Q: What surface of the target does the binder cover?

A: The binder, an antibody Fv, covers a helical patch and an adjoining loop on a YCII-related domain-containing protein from unclassified Elusimicrobiota. All structures and outcomes here are in silico predictions, not measurements.

Q: The target sequence is: MVYVITMKMKEGKTFEPGVIQRHVEHLRSLDDNGRLVVCGPFKDGKGGMVVLRAQSQEEAEGMAKQDPFVAEGFEDYEVRELVAANRNNNYLLDSKQA

The starting design is: VH: QVQLQQPGAELVKPGASVKLSCKASGYDFTKDEMNWVKQRPGQGLEWIGNIYPKKGTAHYNEKFKNKATLTVDTSSSTAYMQLSSLTSDDSAVYYCANIKDSSAYWGQGTLVTVSA VL: DIVMTQAAPSVPVTPGESVSISCRSSKSLLNLYGYTFLYWFLQRPGQSPQLLIYRVSNRASGVPDRFSGSGSGTAFTLRISRVEAEDVGVYYCLQDNELPITFGAGTKLELK

Numbering is sequential along each chain. How do they meet?

A: The VH loops face the target's charged Glu16, Arg22 and Glu25. The VL loops cover target Thr14, Phe15, Pro17, Ile20 and their neighbors. This design begins as the current lead.

Q: What do VL Leu32Met and Phe37Val do? Leu32 grazes target Pro41, while Phe37 rests on target Pro17 and Ile20.

A: The predicted effect is strongly negative. No reliable pose emerges, perhaps because valine is too small to cover that nonpolar patch.

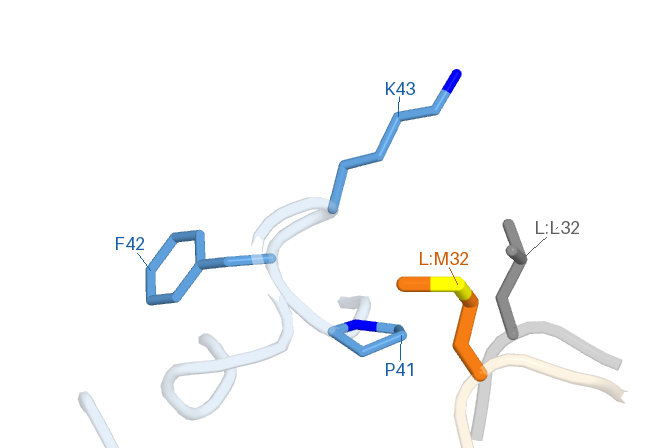
VL Leu32Met near target Pro41, Phe42 and Lys43, with the old side chain gray, the new one orange and the target blue. Each close-up shows one of several predicted models, with close polar atoms joined by dashes; the text follows the consensus of the predictions, so the two can differ.

Q: VH Tyr52 lies against target Arg22, and VL Tyr39 just reaches target Pro17. What about VH Tyr52Arg with VL Tyr39Val?

A: This mutant badly underperforms in silico, and its placement is uncertain. Arginine beside Arg22 could add charge repulsion.

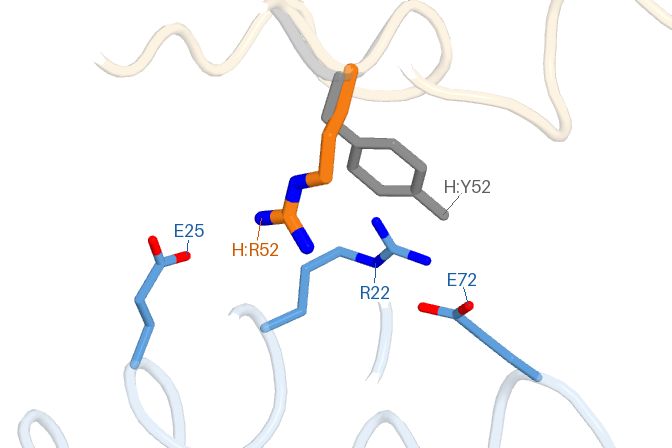
VH Tyr52Arg, overlaid on the lead's pose, near target Arg22, Glu25 and Glu72.

Q: And VH Tyr52Asp, at that Arg22 contact, with VL Leu32Gln beside target Pro41?

A: The predicted effect is large and negative, with no dependable pose. An opposite charge may not substitute for a ring lying along arginine.

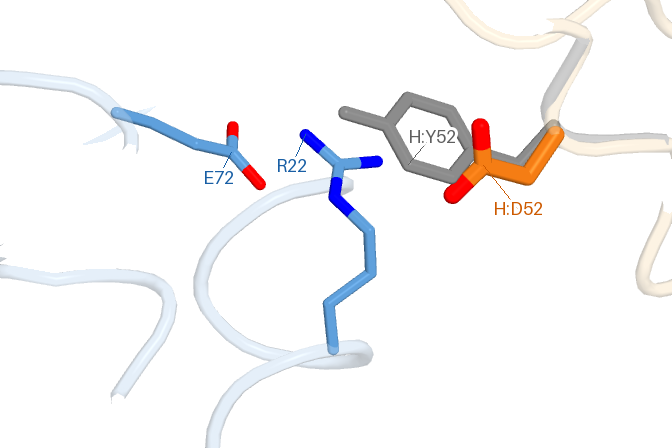
VH Tyr52Asp, overlaid on the lead's pose, near target Arg22 and Glu72.

Q: VH Tyr52His and VL Tyr39Phe keep rings beside target Arg22 and Pro17. How do they fare?

A: They underperform in silico by a wide margin. The binder has no clear placement, so contacts cannot explain why.

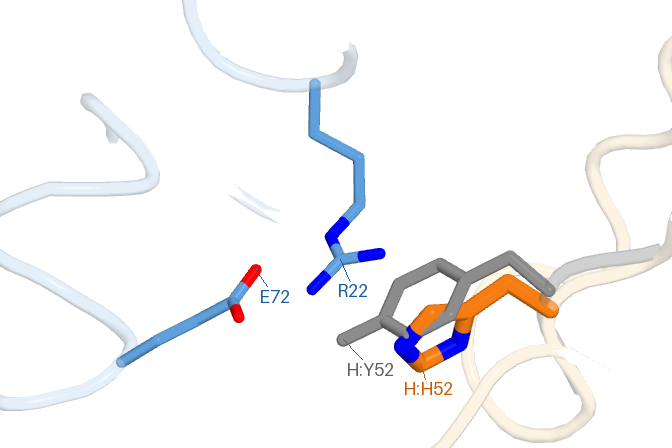
VH Tyr52His, overlaid on the lead's pose, near target Arg22 and Glu72.

Q: What if VH Tyr52His, by Arg22, accompanies VL Tyr33Asp? VL Tyr33 contacts target Ile20, His23 and Phe69.

A: Again the predicted effect is strongly negative and the pose unresolved. Aspartate probably suits that largely hydrophobic patch poorly.

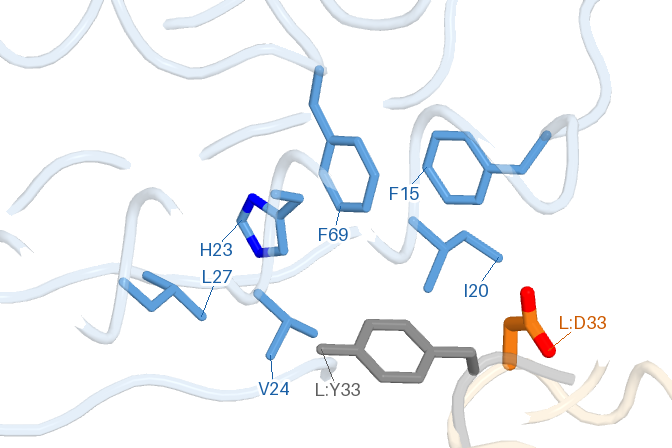
VL Tyr33Asp, overlaid on the lead's pose, near target Ile20, His23 and Phe69.

Q: VH Glu33 forms a salt bridge with target Arg22. What about VH Glu33Thr with VL Tyr33Val, at the Ile20 patch?

A: The pair falls far below the current lead in silico, without a trustworthy pose. Losing either the charge or the ring could be responsible.

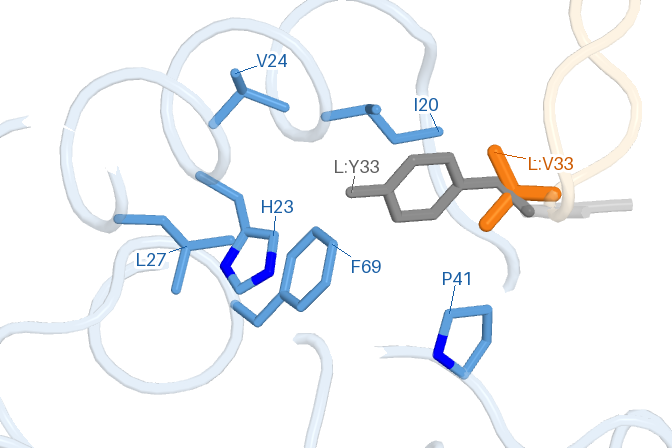
VL Tyr33Val near target Ile20, His23 and Phe69.

Q: How about VH Tyr52Gln and VL Tyr39Asn, replacing the rings by target Arg22 and Pro17?

A: A large negative effect is predicted, and the pose stays uncertain. Amides can hydrogen-bond but may offer too little packing surface.

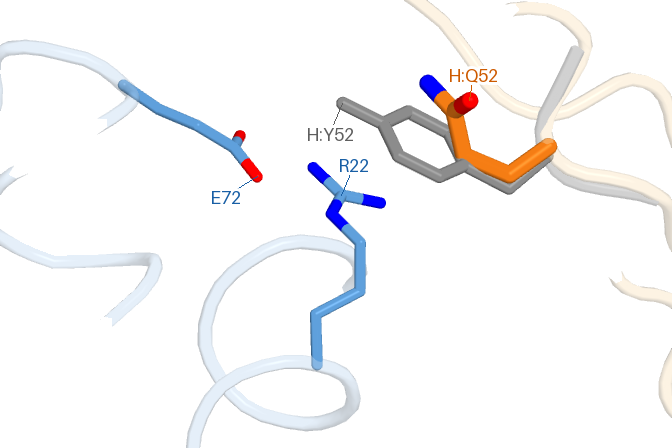
VH Tyr52Gln, overlaid on the lead's pose, near target Arg22 and Glu72.

Q: And VH Glu33Tyr, at the Arg22 salt bridge, with VL Tyr39Phe by target Pro17?

A: This underperforms in silico, though less severely. No convincing pose appears, but losing the acid is a plausible cause. The starting design remains the current lead.

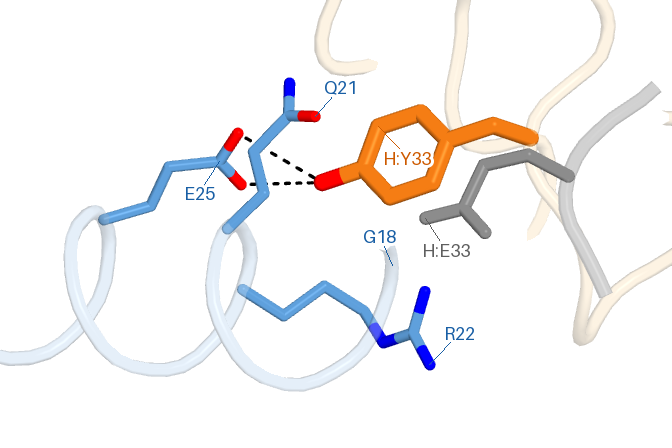
VH Glu33Tyr near target Gly18, Gln21, Arg22 and Glu25.

Q: VL Phe37 covers target Pro17 and Ile20, and VL Asp96 also meets Pro17. What do Phe37Trp and Asp96Ala do?

A: The mutant outperforms in silico and becomes the current lead, carrying both substitutions forward. Trp37 keeps the old contacts and extends to target Phe15 and Glu16, while Ala96 only brushes Pro17. The broader ring may fill this surface better, and removing an acid near nonpolar proline could also help.

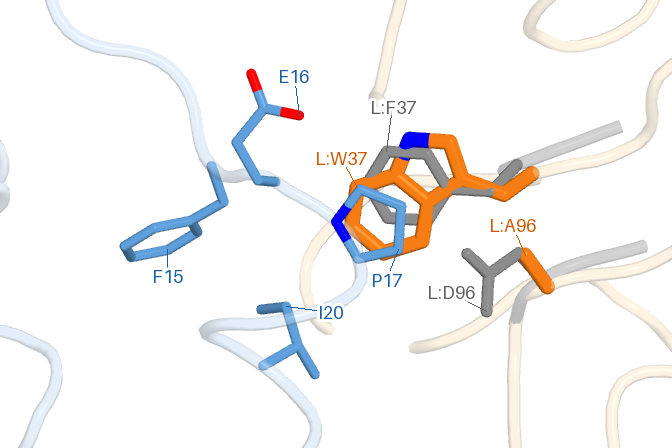
VL Phe37Trp and Asp96Ala near target Phe15, Glu16, Pro17 and Ile20.

Q: In this lead, VH Tyr52 also hydrogen-bonds to target Glu72, and VL Leu99 lies against target Gln21. What about VH Tyr52Asn with VL Leu99Val?

A: The predicted effect is negative. Asn52 makes no lasting target contact, and Val99 scarcely reaches Gln21. Both seem too short.

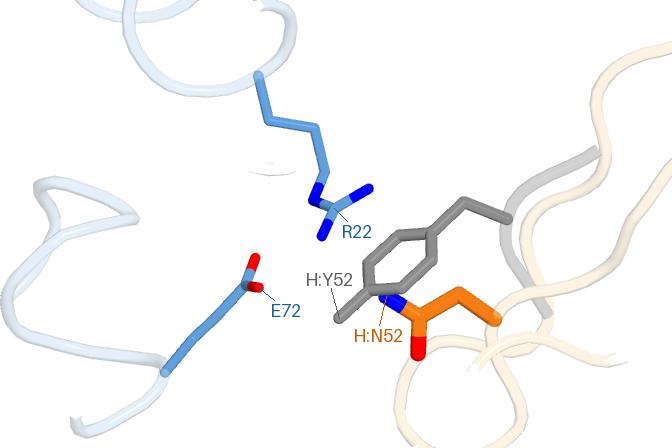
VH Tyr52Asn near target Arg22 and Glu72.

Q: VH Asp101 has a backbone hydrogen bond with target Glu16. VL Tyr35 rests on target Phe15 and hydrogen-bonds to its backbone. What do VH Asp101Arg and VL Tyr35Trp do?

A: The predicted effect is about neutral, so the current lead stays. Arg101 keeps the backbone bond and lies against target Thr14 and Glu16, while Trp35 only skims Thr14. A gain and a loss may cancel.

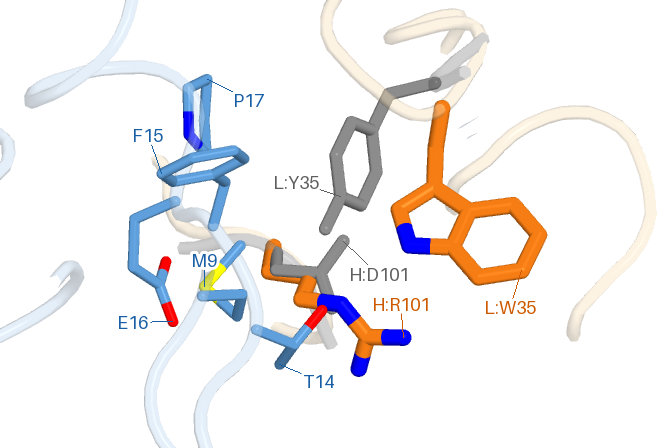
VH Asp101Arg and VL Tyr35Trp near target Thr14, Phe15 and Glu16.

Q: And VH Tyr52Phe, facing target Arg22 and Glu72, with VL Tyr35Glu at target Phe15?

A: They underperform in silico. Phe52 still meets Arg22 but lacks the hydroxyl that bonds to Glu72, and Glu35 holds no stable contact. The hydroxyl may matter, although a new acid near target Glu16 could also be unfavorable.

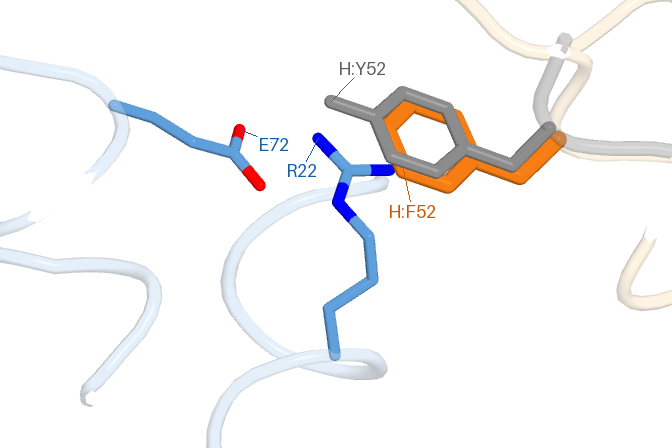
VH Tyr52Phe near target Arg22 and Glu72.

Q: What about VH Glu33Tyr, at the Arg22 salt bridge, with VL Trp37Phe, where tryptophan spans target Phe15, Glu16, Pro17 and Ile20?

A: The predicted effect is negative. VH Tyr33 contacts target Gly18, Gln21 and Arg22 and hydrogen-bonds to Glu25, but the salt bridge is gone. VL Phe37 misses Phe15, and VH Tyr52 loses its Glu72 bond. The added contacts apparently cannot offset these losses.

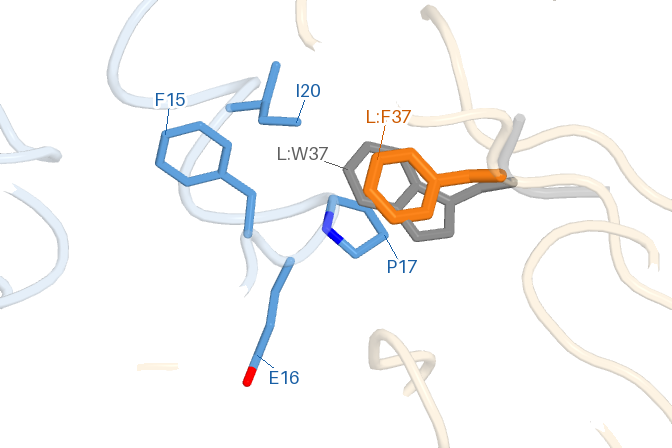
VL Trp37Phe near target Phe15, Glu16, Pro17 and Ile20.

Q: VL Tyr33 now sits on target Ile20 and Phe69, and VL Tyr39 grazes Pro17. How do Tyr33Met and Tyr39Phe compare?

A: In silico, they underperform the current lead. Met33 retains Ile20 but not Phe69, Phe39 has no persistent contact, and VL Tyr35 loses its bond to Phe15. A flexible chain may span the patch less well than a ring.

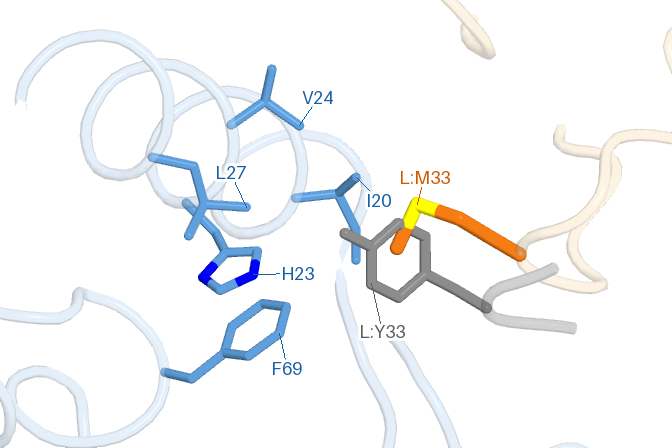
VL Tyr33Met near target Ile20, His23 and Phe69.

Q: What about VH Glu33Asp, at the Arg22 salt bridge, with VL Leu32Pro, where leucine lightly touches target Pro41?

A: The predicted effect is positive, and both substitutions enter the current lead. Asp33 keeps the salt bridge, and Pro32 remains marginal to Pro41. VL Tyr33 gains target Phe15 and Pro41, while VH Asp101 hydrogen-bonds to target Thr14. Proline may shape the loop, or the shorter acid may seat the binder better; their contributions cannot be separated.

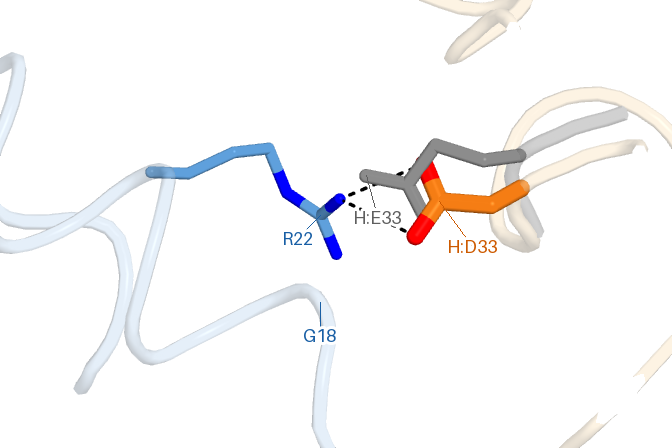
VH Glu33Asp near target Gly18 and Arg22.

Q: Here VL Tyr35 contacts target Thr14 and Phe15, and VL Ala96 sits on Pro17. What do Tyr35Ala and Ala96Tyr do?

A: Essentially no change is predicted, so neither is kept. Ala35 loses steady contact, while Tyr96 rests on Pro17. VL Asn97 gains a backbone hydrogen bond with target Gln21, and VH Asp101 loses its Thr14 bond. Tyr35 may be dispensable, or Tyr96 may compensate.

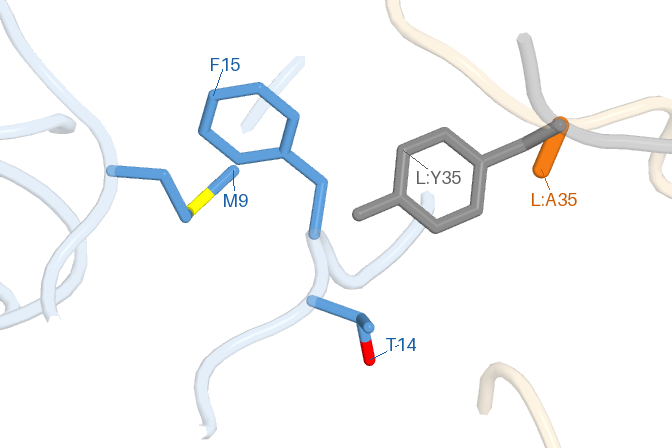
VL Tyr35Ala near target Met9, Thr14 and Phe15.

Q: Which design is best overall?

A: The one with VH Glu33Asp and VL Leu32Pro, Phe37Trp and Asp96Ala. It far outperforms the start in silico, though its predicted interface is only moderately confident.

Its sequence is: VH: QVQLQQPGAELVKPGASVKLSCKASGYDFTKDDMNWVKQRPGQGLEWIGNIYPKKGTAHYNEKFKNKATLTVDTSSSTAYMQLSSLTSDDSAVYYCANIKDSSAYWGQGTLVTVSA VL: DIVMTQAAPSVPVTPGESVSISCRSSKSLLNPYGYTWLYWFLQRPGQSPQLLIYRVSNRASGVPDRFSGSGSGTAFTLRISRVEAEDVGVYYCLQANELPITFGAGTKLELK

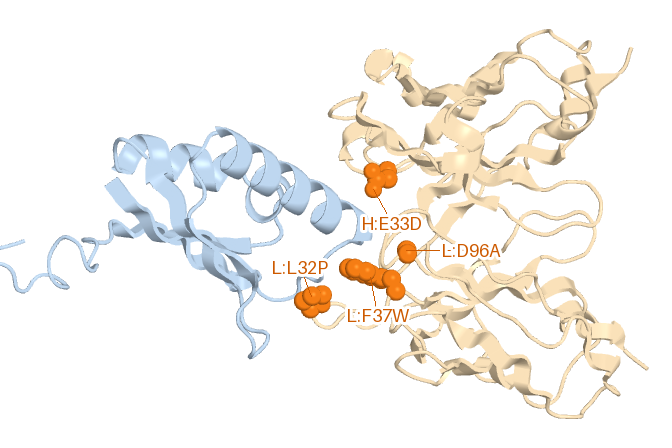
The final complex, with the target pale blue, the binder pale orange and side chains that differ from the start as orange spheres.

Q: What does this target want from a binder?

A: Around target Arg22, the predictions favor an acid at VH 33 and tyrosine at VH 52, whose hydroxyl reaches Glu72. Over target Phe15, Pro17, Ile20 and Phe69, they favor broad aromatic side chains: tryptophan at VL 37 and tyrosine at VL 33, with proline at VL 32 and alanine at VL 96 nearby. VH His59, VH Lys100 and VL Leu99 add contacts with target Glu25, Glu16 and Gln21, respectively.

VH 101 and VL 35 and 96 appear more tolerant. The predictions disfavor removing the VH 33 acid, shrinking the rings at VL 33 or 37, and replacing VH Tyr52 or VL Tyr39. Every substitution comes paired with another, so each single-position preference remains an inference.